# Side-chain substitutions in a minibinder against a DUF1905 protein

The target was a DUF1905 domain-containing protein from Clavibacter.

Target sequence: MDDDLPLDFTAPLEVWEARREFMTSVTVPVELGGMLQELGEAGRRGFGSVPVRVRVGLTTWRTSVFPKGDGTWMLPVKRAVRDAQALEVGGPVHVHLEPLG

Starting binder sequence: SKKERIREVKKHLRKWAKRQPIGSIRHLAAKRMLSEDEQFFLDVLGRFDDDVDPKEIAETAGEFFSEQRRNELKRAGLIPNN

All structures and binding effects described here came from computation, not experiment.

## 1. E36V + D49L

Both substitutions lay in binder loops: E36 touched target F47, and D49 hydrogen-bonded to the backbone of target R79. For this pair, binding was expected to fall below that of the starting design.

V36 only grazed F47, while L49 lay against target M23. Leucine's side chain cannot hydrogen-bond, so losing the R79 link may have contributed.

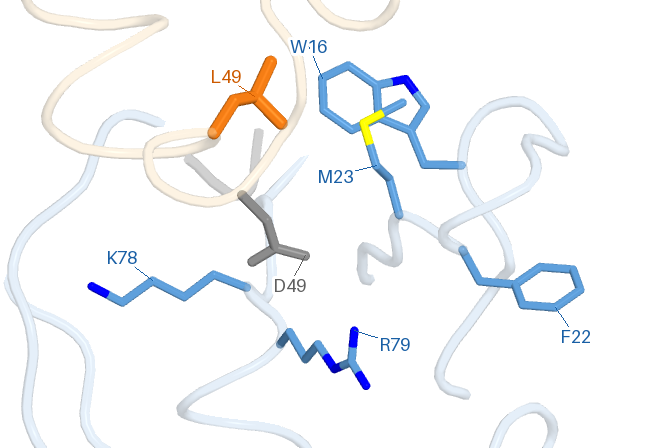
Binder D49L near target M23 and R79, with the old side chain gray, the new one orange and target residues blue. In every panel, a dashed line is a polar contact in that particular model; the text goes by what most predictions agree on, which may be fewer bonds.

## 2. F40Y + R47W

In binder helix 3, F40 rested against target G46 and F47, and R47 against target W16, F66, M74 and P76. The variant was predicted to be a far poorer binder than the working design, still the starting sequence.

No reliable bound structure emerged. Both side chains grew, but crowding could not be confirmed as the cause.

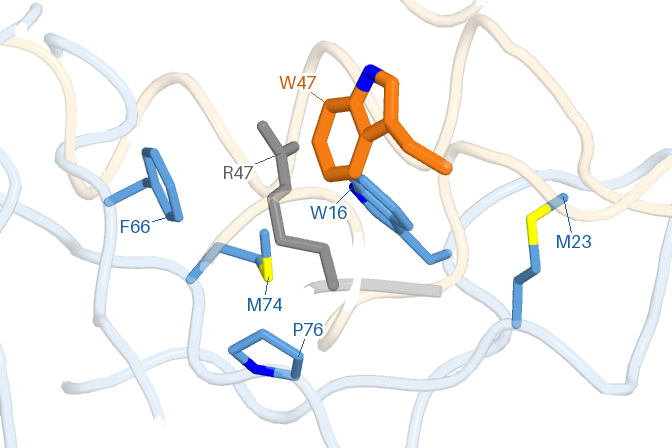
Binder R47W, overlaid on the earlier pose, near target W16, F66 and M74.

## 3. F64Q + F65E

In binder helix 4, F64 touched target W16, F66, K68 and M74, while F65 touched target F47 and F66. Predicted binding went down relative to the working design.

Q64 kept only W16, E65 found no stable partner, and the binder shifted. Polar side chains probably suited this largely aromatic surface poorly.

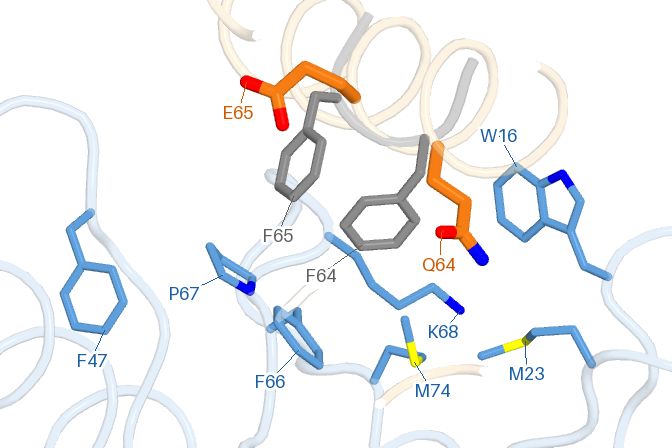
Binder F64Q + F65E near target W16, F47 and F66.

## 4. D49Y + Q68E

Binder loop residue D49 hydrogen-bonded to the target backbone at R79, as Q68 in helix 4 did at F47 and P67. The substitutions were predicted to weaken binding greatly.

The variant could not be placed reliably. One possible cost was that glutamate, unlike glutamine, cannot donate hydrogen bonds to backbone carbonyls.

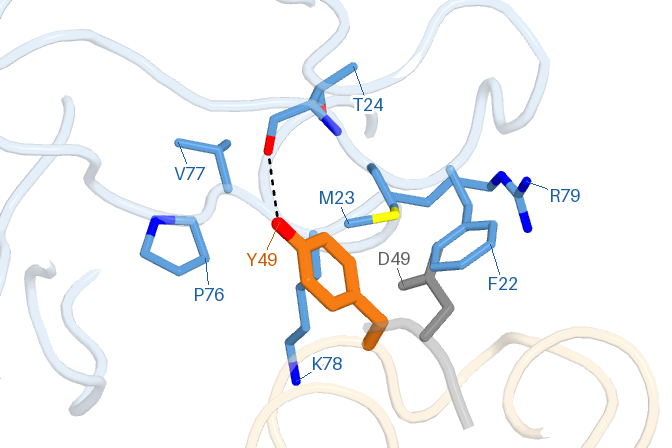
Binder D49Y near target M23, K78 and R79.

## 5. E36Q + R47G

Binder loop residue E36 touched target F47, and R47 in helix 3 covered the patch around target W16 and F66. The model expected binding to fall.

Q36 kept F47 and hydrogen-bonded to the target backbone at R45, while G47 made a backbone hydrogen bond to target T63. The binder shifted, and its D43 lost a salt bridge to target R45. The new bonds apparently did not repay the lost packing and charge pairing.

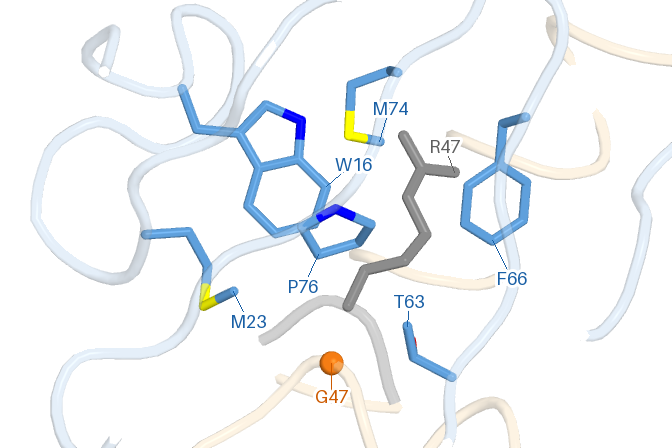
Binder R47G near target W16, T63 and F66.

## 6. V52I + F65A

Binder loop residue V52 met target F22, and F65 in helix 4 met target F47 and F66. The prediction was a far poorer binder than the working design.

I52 retained F22, but A65 reached only F47, and the binder moved. As in variant 3, removing the ring at position 65 may have unseated helix 4.

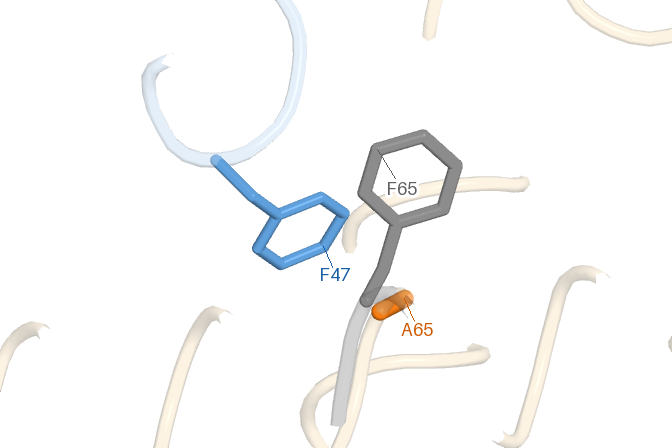
Binder F65A beside target F47, with the old binder overlaid on the new pose.

## 7. F40L + D49G

F40 in binder helix 3 lay against target G46 and F47, and loop residue D49 held target R79. Computed binding dropped sharply.

No dependable complex was available to explain why. Glycine could have loosened the loop as well as removing its side-chain hydrogen bond.

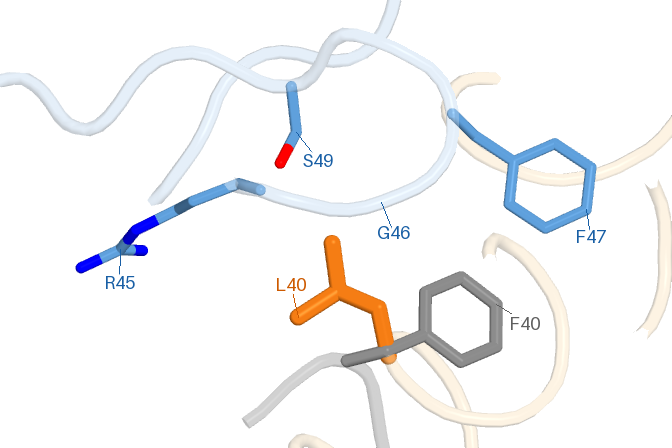
Binder F40L, overlaid on the earlier pose, near target G46 and F47.

## 8. R32Y + M33L

R32 and M33 in binder helix 2 both contacted target F47. Replacing them greatly weakened modelled binding.

Neither new residue kept a lasting contact, and binder E36 also left F47. Long, flexible side chains may have fitted around that ring better than tyrosine or branched leucine.

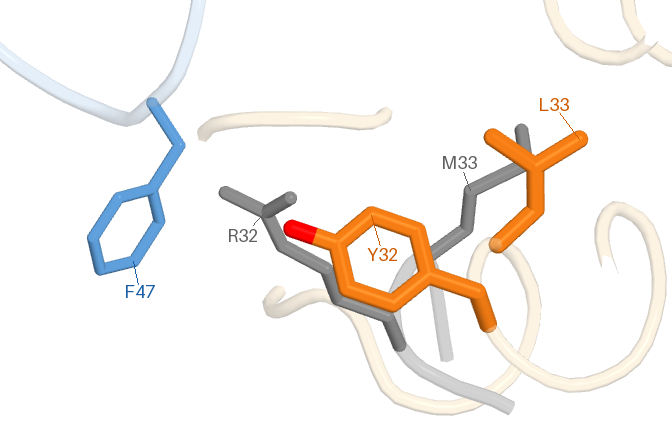
Binder R32Y + M33L beside target F47.

## 9. V52A + R75Y

Binder loop residue V52 touched target F22, and R75 in helix 4 touched target D70. Binding was expected to fall steeply.

A52 merely brushed target M23, Y75 stayed against D70, and binder D43 lost its salt bridge to target R45. Reduced loop packing and the loss of positive charge near D70 were both plausible costs.

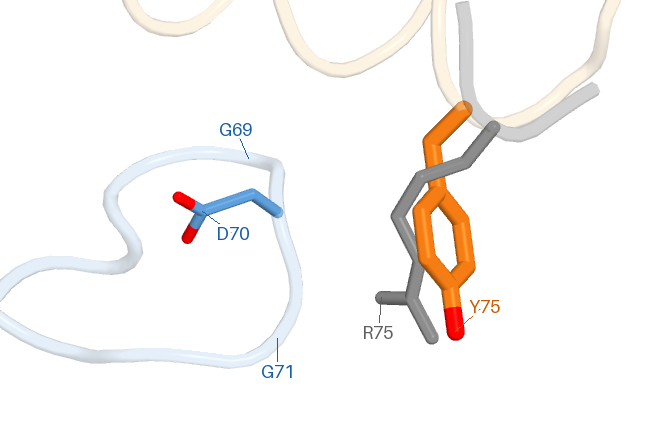
Binder R75Y near target G69, D70 and G71.

## 10. R47M + D49E

R47 in binder helix 3 contacted target W16, F66, M74 and P76, while loop residue D49 engaged target R79. This variant was predicted to be a better binder and became the working design.

M47 lay against W16 and F66. E49 kept the hydrogen bond to R79's backbone and also reached target K78, while binder D43 gained a hydrogen bond to target S49. Methionine plausibly suited the nonpolar patch, and glutamate offered extra reach, but their contributions were not separated.

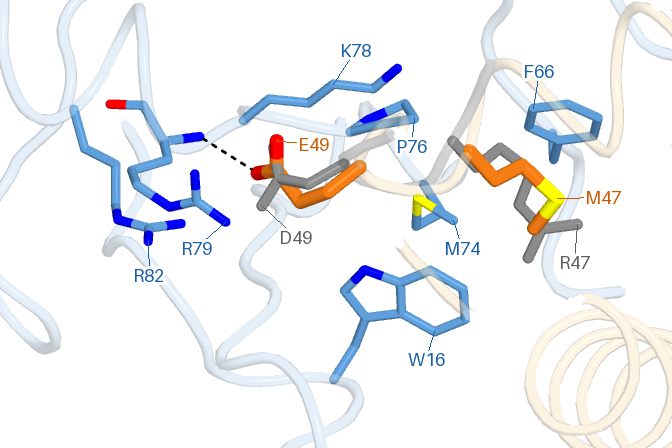
Binder R47M + D49E near target W16, F66, K78 and R79.

## 11. A29V + E56N

A29 in binder helix 2 scarcely reached target F47, and E56 in helix 4 touched target R19. Predicted binding went up, and both substitutions joined the working design.

V29 now rested against F47, and binder Q68 regained a hydrogen bond to that residue's backbone, lost in variant 10. N56 only skimmed target E21. Fuller packing around F47 was a reasonable explanation, although N56 may also have mattered.

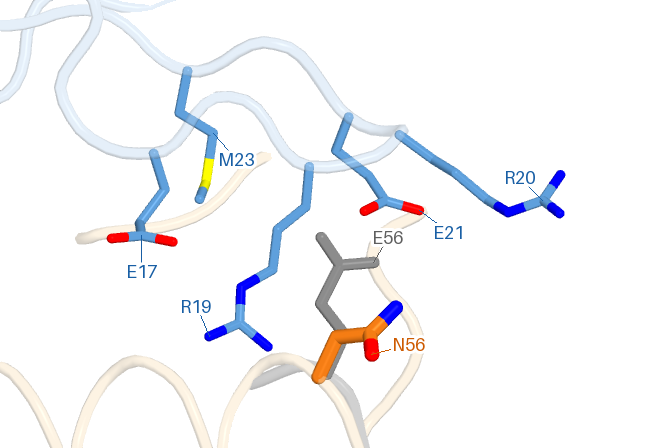
Binder E56N near target R19 and E21.

## 12. E36W + E49D

In the binder loops, E36 touched target F47, while E49 contacted target K78 and now formed a salt bridge with R79. The model expected a large fall in binding.

W36 met F47, but binder V29 and R32 lost it, suggesting that the bulky indole displaced them. The shorter D49 kept its bonds to R79 but no longer reached K78.

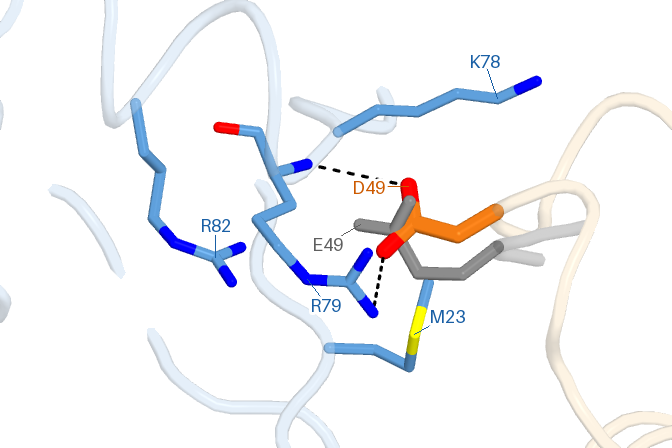
Binder E49D near target K78 and R79.

## 13. F40R + E72Q

F40 in binder helix 3 contacted target G46 and F47, whereas E72 in helix 4 hardly reached target G69. The variant was predicted to bind far more poorly than the working design.

R40 moved to target S64, Q72 grazed G46 and F47, and binder V29, R32 and M33 left F47 as the pose changed. A charge at position 40 probably disrupted this nonpolar cluster.

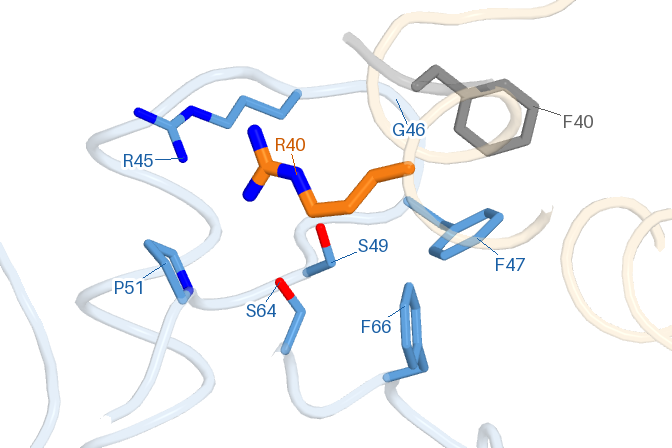
Binder F40R near target G46, F47 and S64.

## 14. Q39N + E49S

Q39 in binder helix 3 touched target R45, and loop residue E49 engaged target K78 and R79. Computed binding went down.

N39 had no persistent partner, and S49 kept only the hydrogen bond to R79's backbone. Binder M47 and F48 also lost target W16. Both replacements seemed too short to preserve the earlier contacts, and serine lacked the charge.

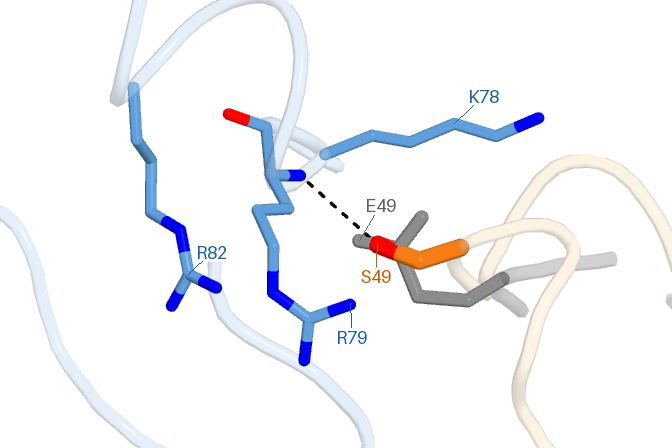
Binder E49S near target K78 and R79.

## 15. R32Y + E49F

R32 in binder helix 2 lay against target F47, and loop residue E49 paired with target R79. The substitutions greatly weakened predicted binding.

There was no trustworthy pose to interpret. Phenylalanine could not have kept the salt bridge, but R32Y, shared with variant 8, was also suspect.

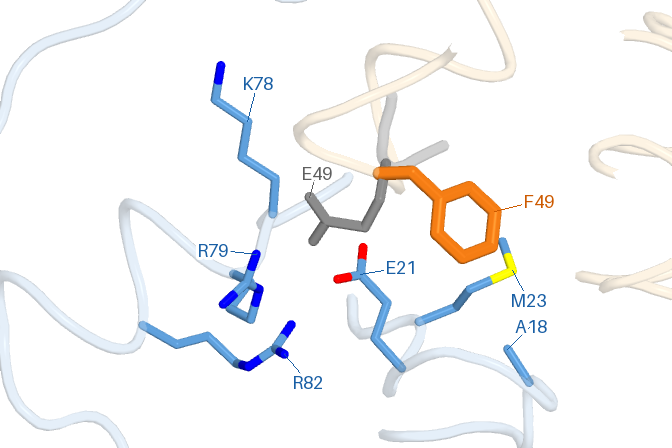
Binder E49F near target M23, K78 and R79.

## 16. E49P + E72S

Binder loop residue E49 held target K78 and R79, while E72 in helix 4 brushed target G69. Binding was expected to decline.

P49 touched R79 without a hydrogen bond or salt bridge, and S72 remained peripheral. Losing those polar bonds was the likelier cause.

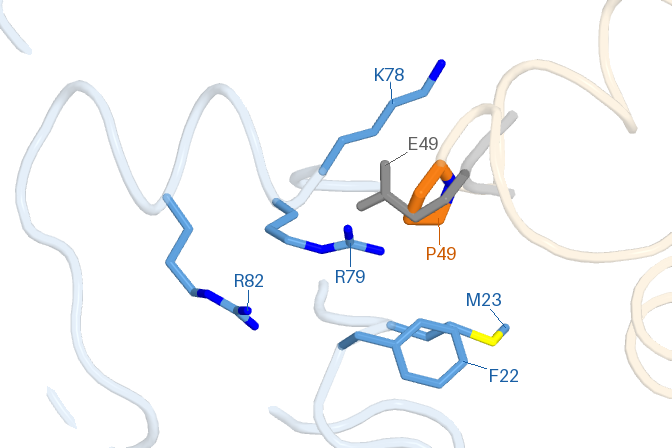
Binder E49P near target K78 and R79.

## 17. F40L + N71G

F40 in binder helix 3 touched target G46 and F47. N71 in helix 4 hydrogen-bonded to the backbone of target K68 and contacted G69 and D70. The variant was predicted to be about on par with the working design, which was retained.

L40 still met F47, G71 made little contact, and binder E59 gained a salt bridge to target R20. Leucine thus seemed tolerable at position 40, casting suspicion on D49G in variant 7, although the backgrounds differed.

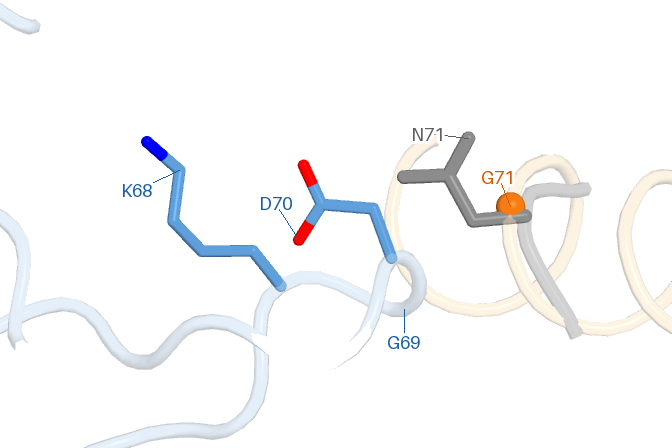
Binder N71G near target K68, G69 and D70.

## The final design and what the predictions favored

The best design, variant 11, carried A29V + R47M + D49E + E56N. It was predicted to bind far better than the start, through a confidently modelled interface.

Final binder sequence: SKKERIREVKKHLRKWAKRQPIGSIRHLVAKRMLSEDEQFFLDVLGMFEDDVDPKNIAETAGEFFSEQRRNELKRAGLIPNN

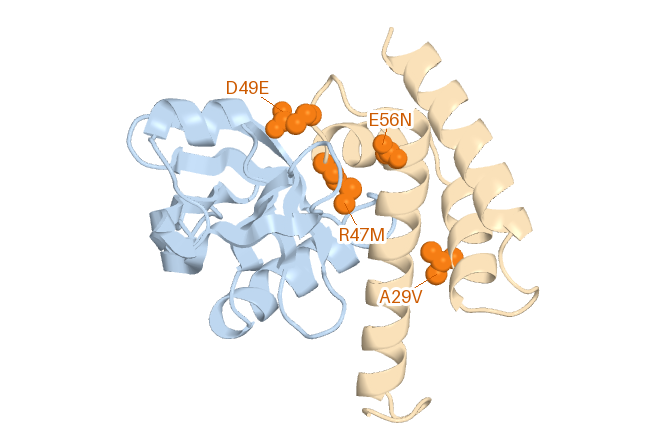
The final complex, with the target pale blue, the binder pale orange and side chains differing from the start as orange spheres.

The predictions favored nonpolar packing in two regions. Binder V29, R32, M33, E36, F40 and F65 surrounded target F47, while binder M47, F48 and F64 covered the surface around target W16 and F66. Suitable choices appeared to be valine at 29, flexible chains at 32 and 33, phenylalanine or leucine at 40, methionine at 47, and aromatic rings at 64 and 65.

Among polar contacts, the favored design paired binder D43 with target R45 and placed binder Q68's amide against the target backbone. At binder position 49, glutamate offered both the charge for target R79 and the length to reach K78.

The predictions argued against tyrosine at binder position 32, tryptophan at 36, arginine at 40, glycine or tryptophan at 47, loss of the acid at 49, and removal of the rings at 64 and 65. Because every variant carried paired substitutions, these individual preferences remained inferences.